# Shaping a nanobody against YtrA, swap by swap

The target is YtrA, an HTH-type transcriptional repressor from Clostridium.

Target sequence: MFLRIDLESEEPIYLQIRNEVIKGIAKGEIVEGDELPSVRALAEEIGVNMHTVNKSYALLKEDGYVRMDRRKGAVISFSLDDSNRKFRRNMEKDMELMVAQCINRGISEEEAKKNIEELFKKFNS

Starting nanobody, numbered sequentially rather than by an antibody scheme: QLQLVESGGGLVQAGGSMRLSCAASRNKYINVSGWHRQAPGKQRELVAKIIFPFTFYADSVKGRFTISRDNTKNTVYLQMNSLKVEDTAVYYCAAPDRKKREPYWGQGTQVTVSS

This is the structural model for those sequences.
């Protein structure tokens, strides 16, 4: 499946790149030890400056998905302990607002749970 | 010697679909990664490629063509939907050469789209 980087989106391009990698890991399409493209190669292909790609890779490193290797560049390598507490706090806040939106719009708890189940299936198949 | 073998080409009506395949012969570790095409009297142009984990498409084929890869078979596919007469060309698959800048090319497969 082709995932486009949308230059006109409100979402910054570096977050779009980051999110594509995270989703690829969740699908099992990207695994530990995989090498990401060089900053220059990806920047040229997308048509963005190298700073944008560098920022994406820095976020992936900070989130614990990537390490920088002197010879290989950015490599998928998991180190999630440092970021897990921050992630869980943010998840709780985001879920609270999502539930409030559901309630206000008449979306039932059962429908919301079903949607979450379908998303997990999407990454497992 | 490495050979890339394309298959799946032929004649199809406009609006139709076709799937091309490319596999490397004899070499267990060749990363077939892209498709190019050459219409009569034109230069060879990129159609689609994989720069793992990302995929890229020429503007003329976005939304109509899909590149994919079966890692277990070291085979790359090009699914072509909503074909147009201007998609008529010889389609070549490509694999990068680790030691040189020149890619390996397949022999090409003819795709002809009739109106």
């Amino acid at each position: 499946m082709f995932l486009r980087i949308d230059l006109e989106s409100e979402e910054p391009i570096y977050l779009q790149i980051r999110n594509e990698v995270i989703k690829g890991i969740a699908k099992g399409e990207i695994v530990e030890g995989d090498e990401l493209p060089s900053v220059r190669a990806l920047a040229e292909e997308i048509g963005v400056n190298m700073h944008t790609v560098n920022k994406s890779y820095a976020l992936l490193k900070e989130d614990g998905y990537v390490r920088m290797d002197r010879r290989k560049g950015a490599v998928i390598s998991f180190s999630l302990d440092d970021s897990n507490r921050k992630f869980r706090r943010n998840m709780e806040k985001d879920m609270e607002l999502m539930v409030a939106q559901c309630i206000n719009r008449g979306i039932s708890e059962e429908e919301a749970k079903k949607n979450i189940e379908e998303l997990f299936k999407k990454f497992n198949s | 010697q490495l050979q890339l073998v394309e298959s799946g080409g032929g004649l199809v009506q406009a609006g139709g679909s076709m799937r091309l395949s490319c596999a490397a012969s004899r070499n267990k570790y060749i990363n077939v990664s892209g498709w190019h095409r050459q219409a009569p009297g034109k230069q060879r142009e990129l159609v689609a490629k994989i720069i793992f984990p990302f995929t890229f498409y020429a503007d003329s084929v976005k939304g109509r063509f899909t590149i994919s890869r079966d890692n277990t078979k070291n085979t790359v596919y090009l699914q072509m939907n909503s074909l147009k007469v201007e998609d008529t060309a010889v389609y070549y698959c490509a694999a990068p050469d680790r030691k040189k800048r020149e890619p390996y090319w397949g022999q090409g497969t003819q795709v002809t789209v009739s109106s």

Every structure and binding outcome here is a prediction from a modeled interface, not a measurement.

## 1. F56R

F56, in the binder's CDR2 loop, rests against target E45. Swapping it for arginine is predicted to diminish binding, so the starting design remains the incumbent. The variant has no reliable pose. Arginine could in principle pair with the glutamate, but that possibility apparently does not make up for losing a hydrophobic side chain.

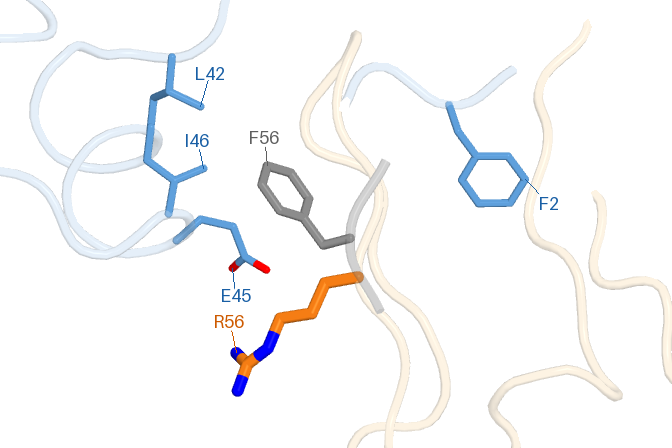
F56R, with the old side chain in gray, the new one in orange, and target F2, L42, E45 and I46 in blue. Throughout, dashed lines are the polar contacts of just the one model drawn; the text goes by what most predictions agree on, which may be fewer bonds.

## 2. F52Q

Also in CDR2, binder F52 touches target I30 and D34. With glutamine in its place, predicted binding falls, and the swap is dropped. The binder's placement becomes uncertain, perhaps because a polar amide covers the isoleucine less well than an aromatic ring does.

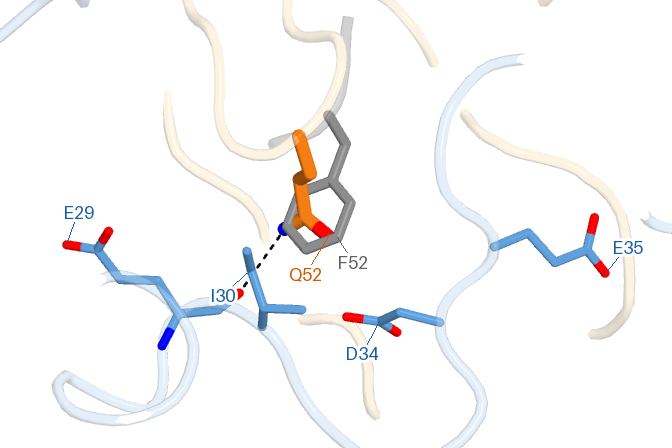
F52Q beside target E29, I30, D34 and E35.

## 3. F56K

Lysine now replaces the binder ring that lies against target E45. This is predicted to diminish binding, and no convincing complex emerges. Both positive side chains fare worse than phenylalanine, suggesting that position 56 needs nonpolar surface more than a charge to match E45.

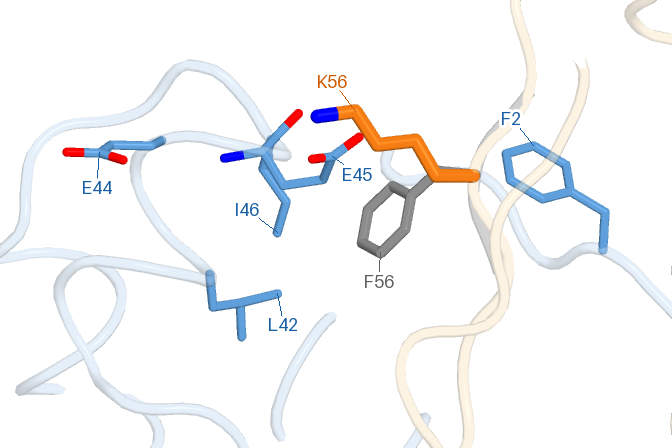
F56K laid onto the incumbent's pose, near target F2, L42, E44, E45 and I46.

## 4. I51Y

Binder I51, a CDR2 residue in contact with target P37 and E45, becomes tyrosine. The modeled result is diminished binding, so isoleucine stays. There is no trustworthy pose to inspect, but the long, rigid ring may be too large for this spot beside the target's helix.

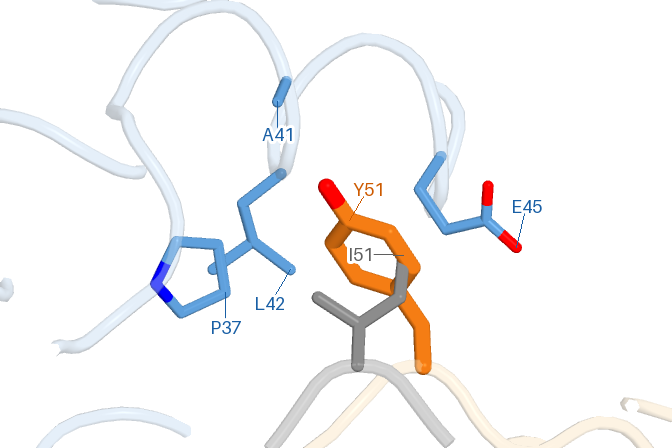
I51Y next to target P37, A41, L42 and E45.

## 5. T55V + F56L + P96R

In the binder's CDR2, T55 only grazes target M1, F2 and L3, while F56 leans on target E45. P96, in CDR3, has no lasting contact. Together, the swaps are predicted to boost binding greatly, and this variant becomes the incumbent.

The pose shifts. Binder V55 lies against target F2 and R4, and its backbone hydrogen-bonds to the backbone of target L3 and I5, much as neighboring beta strands pair. Binder L56 meets the hydrophobic target residues L7 and I46, and R96 forms a salt bridge with target E45.

Elsewhere in the binder, K49 gains a hydrogen bond to the backbone of target E45, I50 reaches target F2, and I51 reaches target A41, while F52 leaves target D34. Valine's preference for strands, leucine's fit and arginine's charge could all contribute, but this variant cannot separate them.

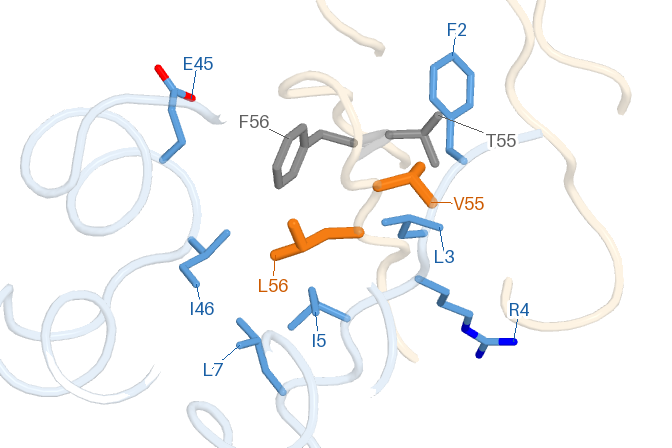
T55V + F56L among target F2, L3, R4, I5, L7, E45 and I46.

## 6. K28Y

Binder K28 sits in CDR1 and makes no persistent contact with YtrA. Tyrosine here is predicted to boost binding, and it joins the incumbent. Y28 does not steadily touch the target either, so the contacts leave this gain unexplained.

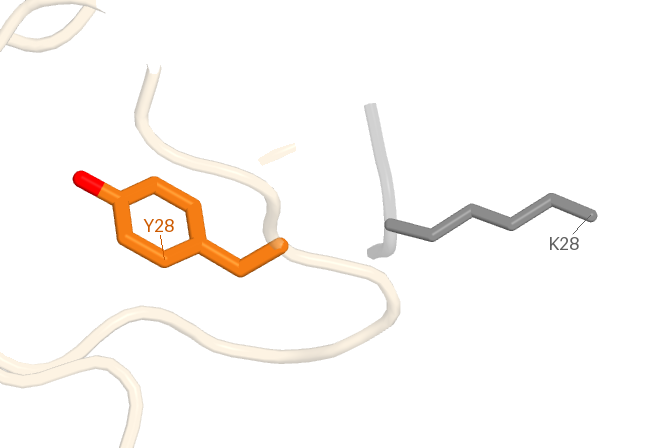
K28Y, with the old binder laid onto the new pose and no target residue close enough to draw.

## 7. V55P

Proline replaces binder V55, which touches target F2 and R4 and pairs its backbone with target L3 and I5. Predicted binding drops sharply, and valine is kept. The variant finds no dependable pose. Proline lacks a backbone amide hydrogen and bends the chain, so it probably breaks the strand-like pairing.

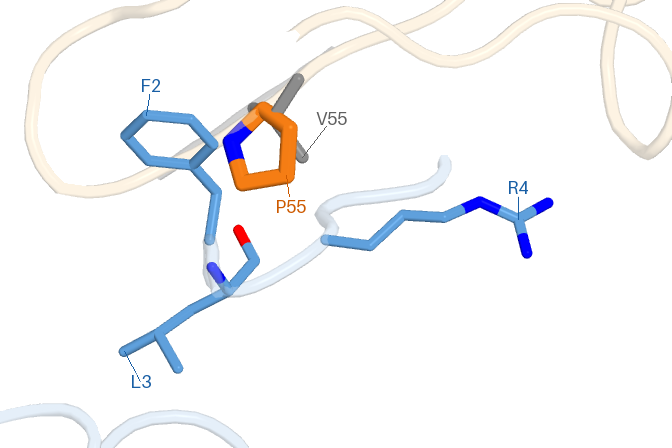
V55P laid onto the incumbent's pose, alongside target F2, L3 and R4.

## 8. K49Y

Binder K49, in CDR2, holds target E45 through a salt bridge and a hydrogen bond to its backbone. A swap to tyrosine is predicted to diminish binding greatly and is discarded. Y49 still rests against E45, but the polar interactions are gone. Simply covering this glutamate seems a poor substitute for pairing with its charge.

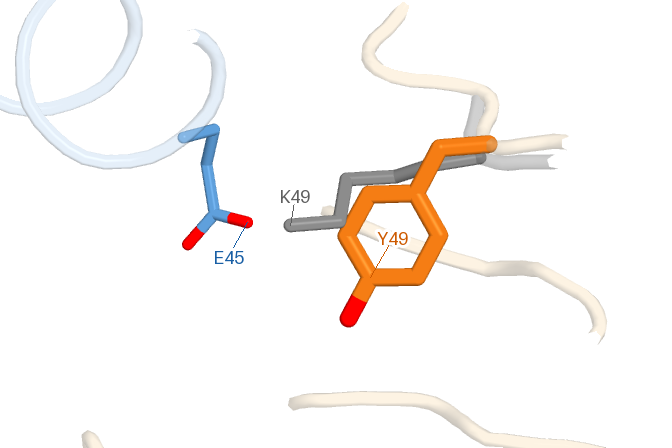
K49Y beside target E45.

## 9. F52Q + V55I + L56I

In the incumbent, binder F52 touches target F2, V55 runs along target F2 through I5, and L56 meets target L7 and I46. Changing all three diminishes predicted binding, so none is carried forward.

Binder Q52 still touches target F2, and I55 keeps valine's contacts and backbone bonds. I56 retains target I46 but trades L7 for I5, and binder I51 loses target A41. Branching nearer the backbone at position 56 may fit less well, although any of the swaps could be responsible.

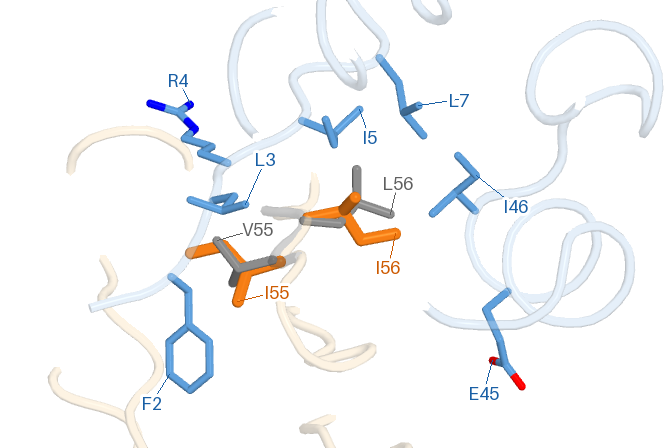
V55I + L56I with target F2, L3, R4, I5, L7, E45 and I46.

## 10. P53L

Binder P53, in CDR2, nestles against target L3, I30 and L36 and shares a backbone hydrogen bond with L3. Leucine brings a large predicted loss of binding, and the incumbent stands. The complex can no longer be placed with confidence. Because leucine is also hydrophobic, the likely loss is proline's compact shape or its restraint on the loop.

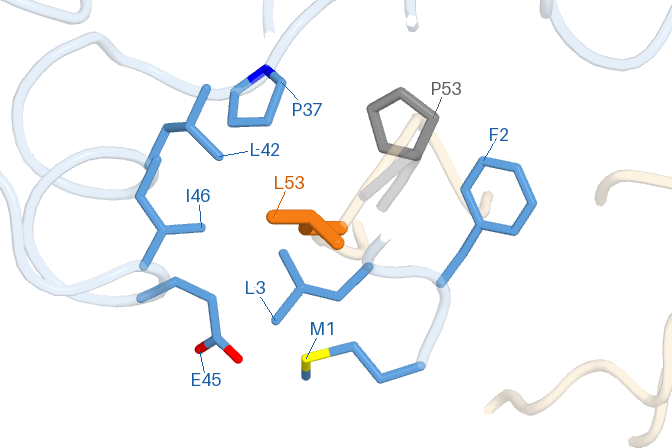
P53L with target residues including F2, L3, P37 and L42.

## 11. V55Y

Tyrosine takes the place of binder V55, whose side chain touches target F2 and R4 while its backbone bonds to L3 and I5. Binding is predicted to diminish steeply, so valine remains.

Y55 contacts target F2, L3 and R4 and adds a hydrogen bond to the backbone of F2. The backbone bond to L3 survives, but the one to I5 disappears. The bulky ring may pry the paired chains apart, at a cost its new contacts do not repay.

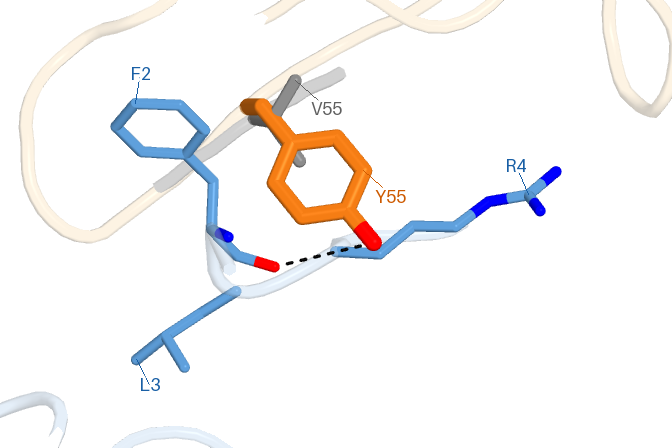
V55Y alongside target F2, L3 and R4.

## 12. F54L

Binder F54, in CDR2, occupies a hydrophobic pocket lined by target L3, I5, I17, V21, P37 and L42. Trimming it to leucine is predicted to diminish binding greatly, and the swap is rejected. No clear pose remains. Leucine is suitably nonpolar, but it probably cannot fill the space the ring does.

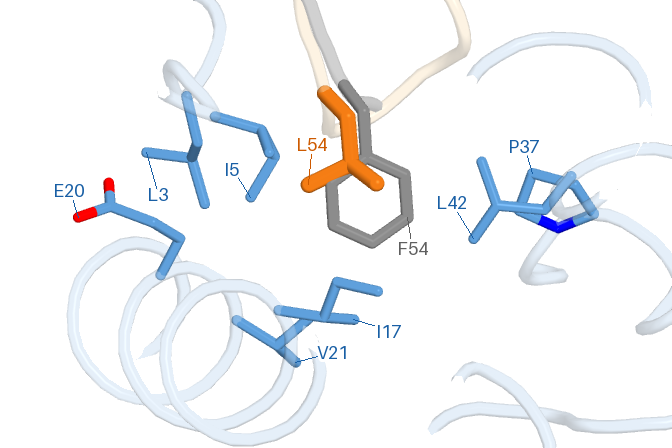
F54L among target L3, I5, I17, E20, V21, P37 and L42.

## 13. F54R

The same binder phenylalanine, surrounded by the target's nonpolar side chains, becomes arginine. Predicted binding falls far below the incumbent's, again without a credible pose. Burying a charge in this pocket would be costly. Taken with the leucine variant, this suggests that the site needs both bulk and hydrophobicity, and F54 stays.

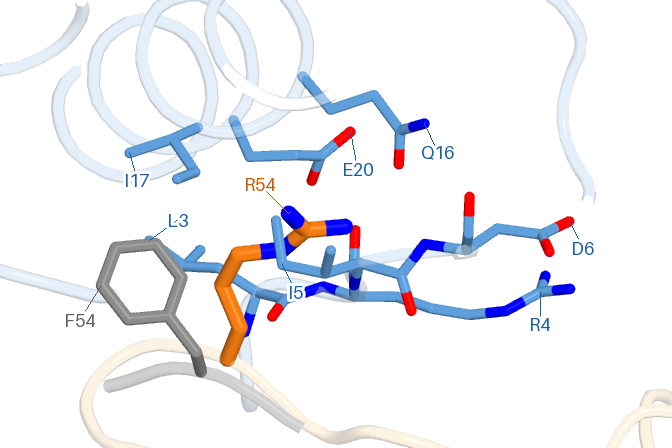
F54R laid onto the incumbent's pose, near target residues including L3, I5, I17 and E20.

## 14. F52K + V55M + L56V

These swaps alter binder F52 at target F2, V55 along target F2 through I5, and L56 at target L7 and I46. The combination is predicted to diminish binding and is set aside.

Binder K52 stays on target F2, M55 preserves valine's contacts and backbone pairing, and framework R69 newly touches target F2. V56, like isoleucine earlier, contacts target I5 and I46 but misses L7. That recurring loss hints that leucine's reach matters, though the accompanying swaps prevent a firm conclusion.

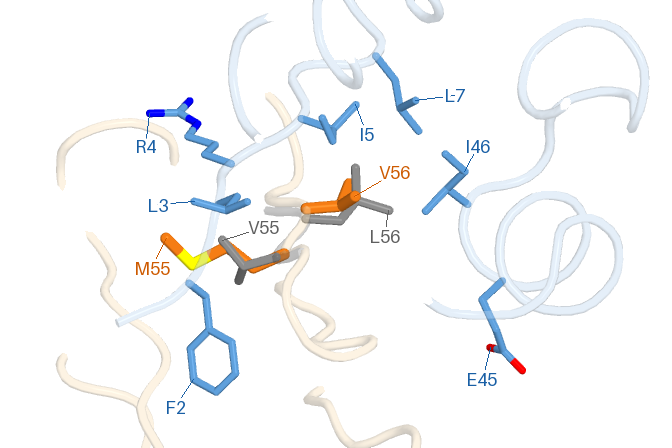
V55M + L56V with target F2, L3, R4, I5, L7, E45 and I46.

## 15. P53S

Serine replaces binder P53, which touches target L3, I30 and L36 and bonds to the backbone of L3. The computed outcome is greatly diminished binding with no settled pose, so proline is retained. A small polar residue and a larger nonpolar one both fare badly here, which points to proline's ring as a likely brace for the loop.

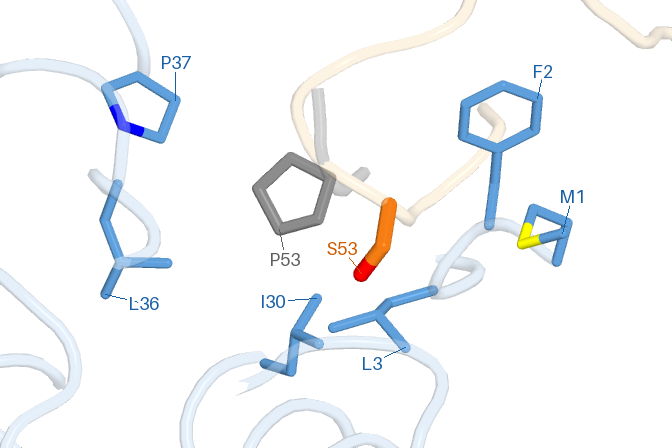
P53S laid onto the incumbent's pose, near target residues including L3, I30, L36 and P37.

## 16. L56F

Binder L56, in contact with target L7 and I46, reverts to the original phenylalanine. This is predicted to diminish binding, and leucine holds its place. F56 keeps those neighbors and adds target I5, so lost contacts do not explain the result. The ring may simply fit less comfortably. This isolates one swap from variant 5 and favors leucine, at least in the current background.

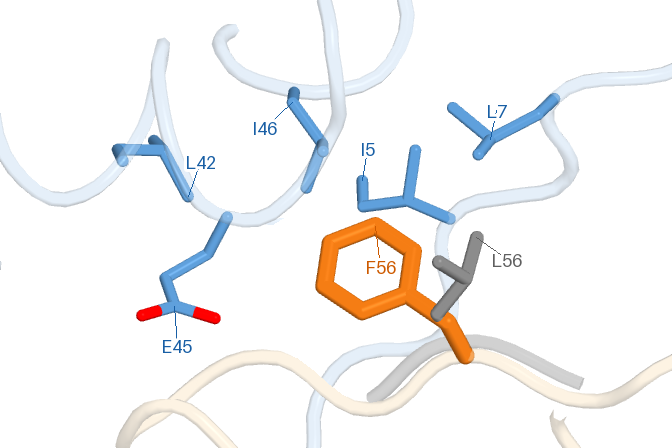
L56F among target I5, L7, L42, E45 and I46.

## 17. P103Y

Binder P103, in CDR3, has no consistent contact with the target. Swapping it for tyrosine is predicted to boost binding, making this variant the incumbent. Y103 hydrogen-bonds to target E45, which binder K49 and R96 already engage. The longer side chain plausibly helps by bringing a hydroxyl into that polar network.

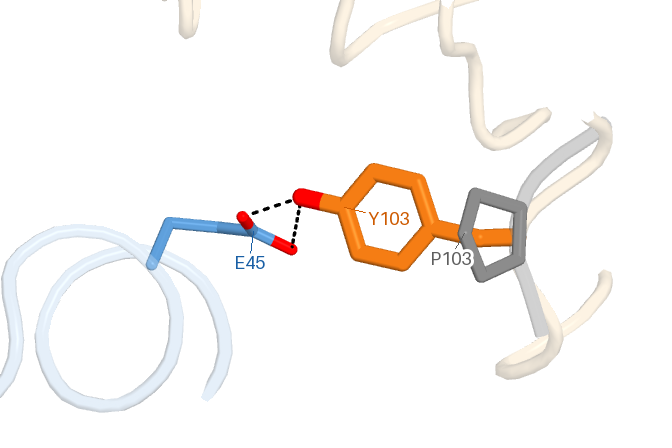
P103Y beside target E45.

## What YtrA wants from a binder

The best design overall is variant 17, which carries K28Y + T55V + F56L + P96R + P103Y. It is predicted to bind far better than the starting nanobody, with moderate confidence in the modeled interface.

Final sequence: QLQLVESGGGLVQAGGSMRLSCAASRNYYINVSGWHRQAPGKQRELVAKIIFPFVLYADSVKGRFTISRDNTKNTVYLQMNSLKVEDTAVYYCAARDRKKREYYWGQGTQVTVSS

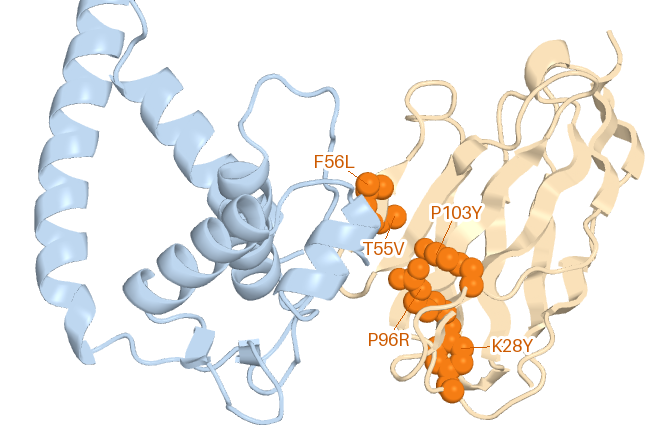
The whole final complex, with the target in pale blue, the binder in pale orange, and side chains that differ from the start as orange spheres.

The predictions favor a closely fitted, hydrophobic CDR2. They prefer proline at binder position 53 and phenylalanine at 54, where the ring fills the target's nonpolar pocket. Valine at 55 supports backbone pairing with target L3 and I5, and leucine at 56 reaches target L7 and I46. Binder I51 and F52 are also worth keeping.

Beside that patch, the predictions favor surrounding target E45 with polar partners: lysine at binder position 49, tyrosine at 103, and arginine at 96, though that arginine is never tested alone. In the final model, binder R96 and R101 also form salt bridges with target E44, as framework K62 does with target D6. Tyrosine at binder position 28 is favored for reasons the contacts do not reveal.

The same predictions argue against replacing binder P53, shrinking or charging F54, or trading K49's charge for a ring. They also disfavor tyrosine at 51, proline or tyrosine at 55, and a positive charge at 56. Extra contacts appear to be worth little if they come at the expense of the backbone pairing or the close hydrophobic fit.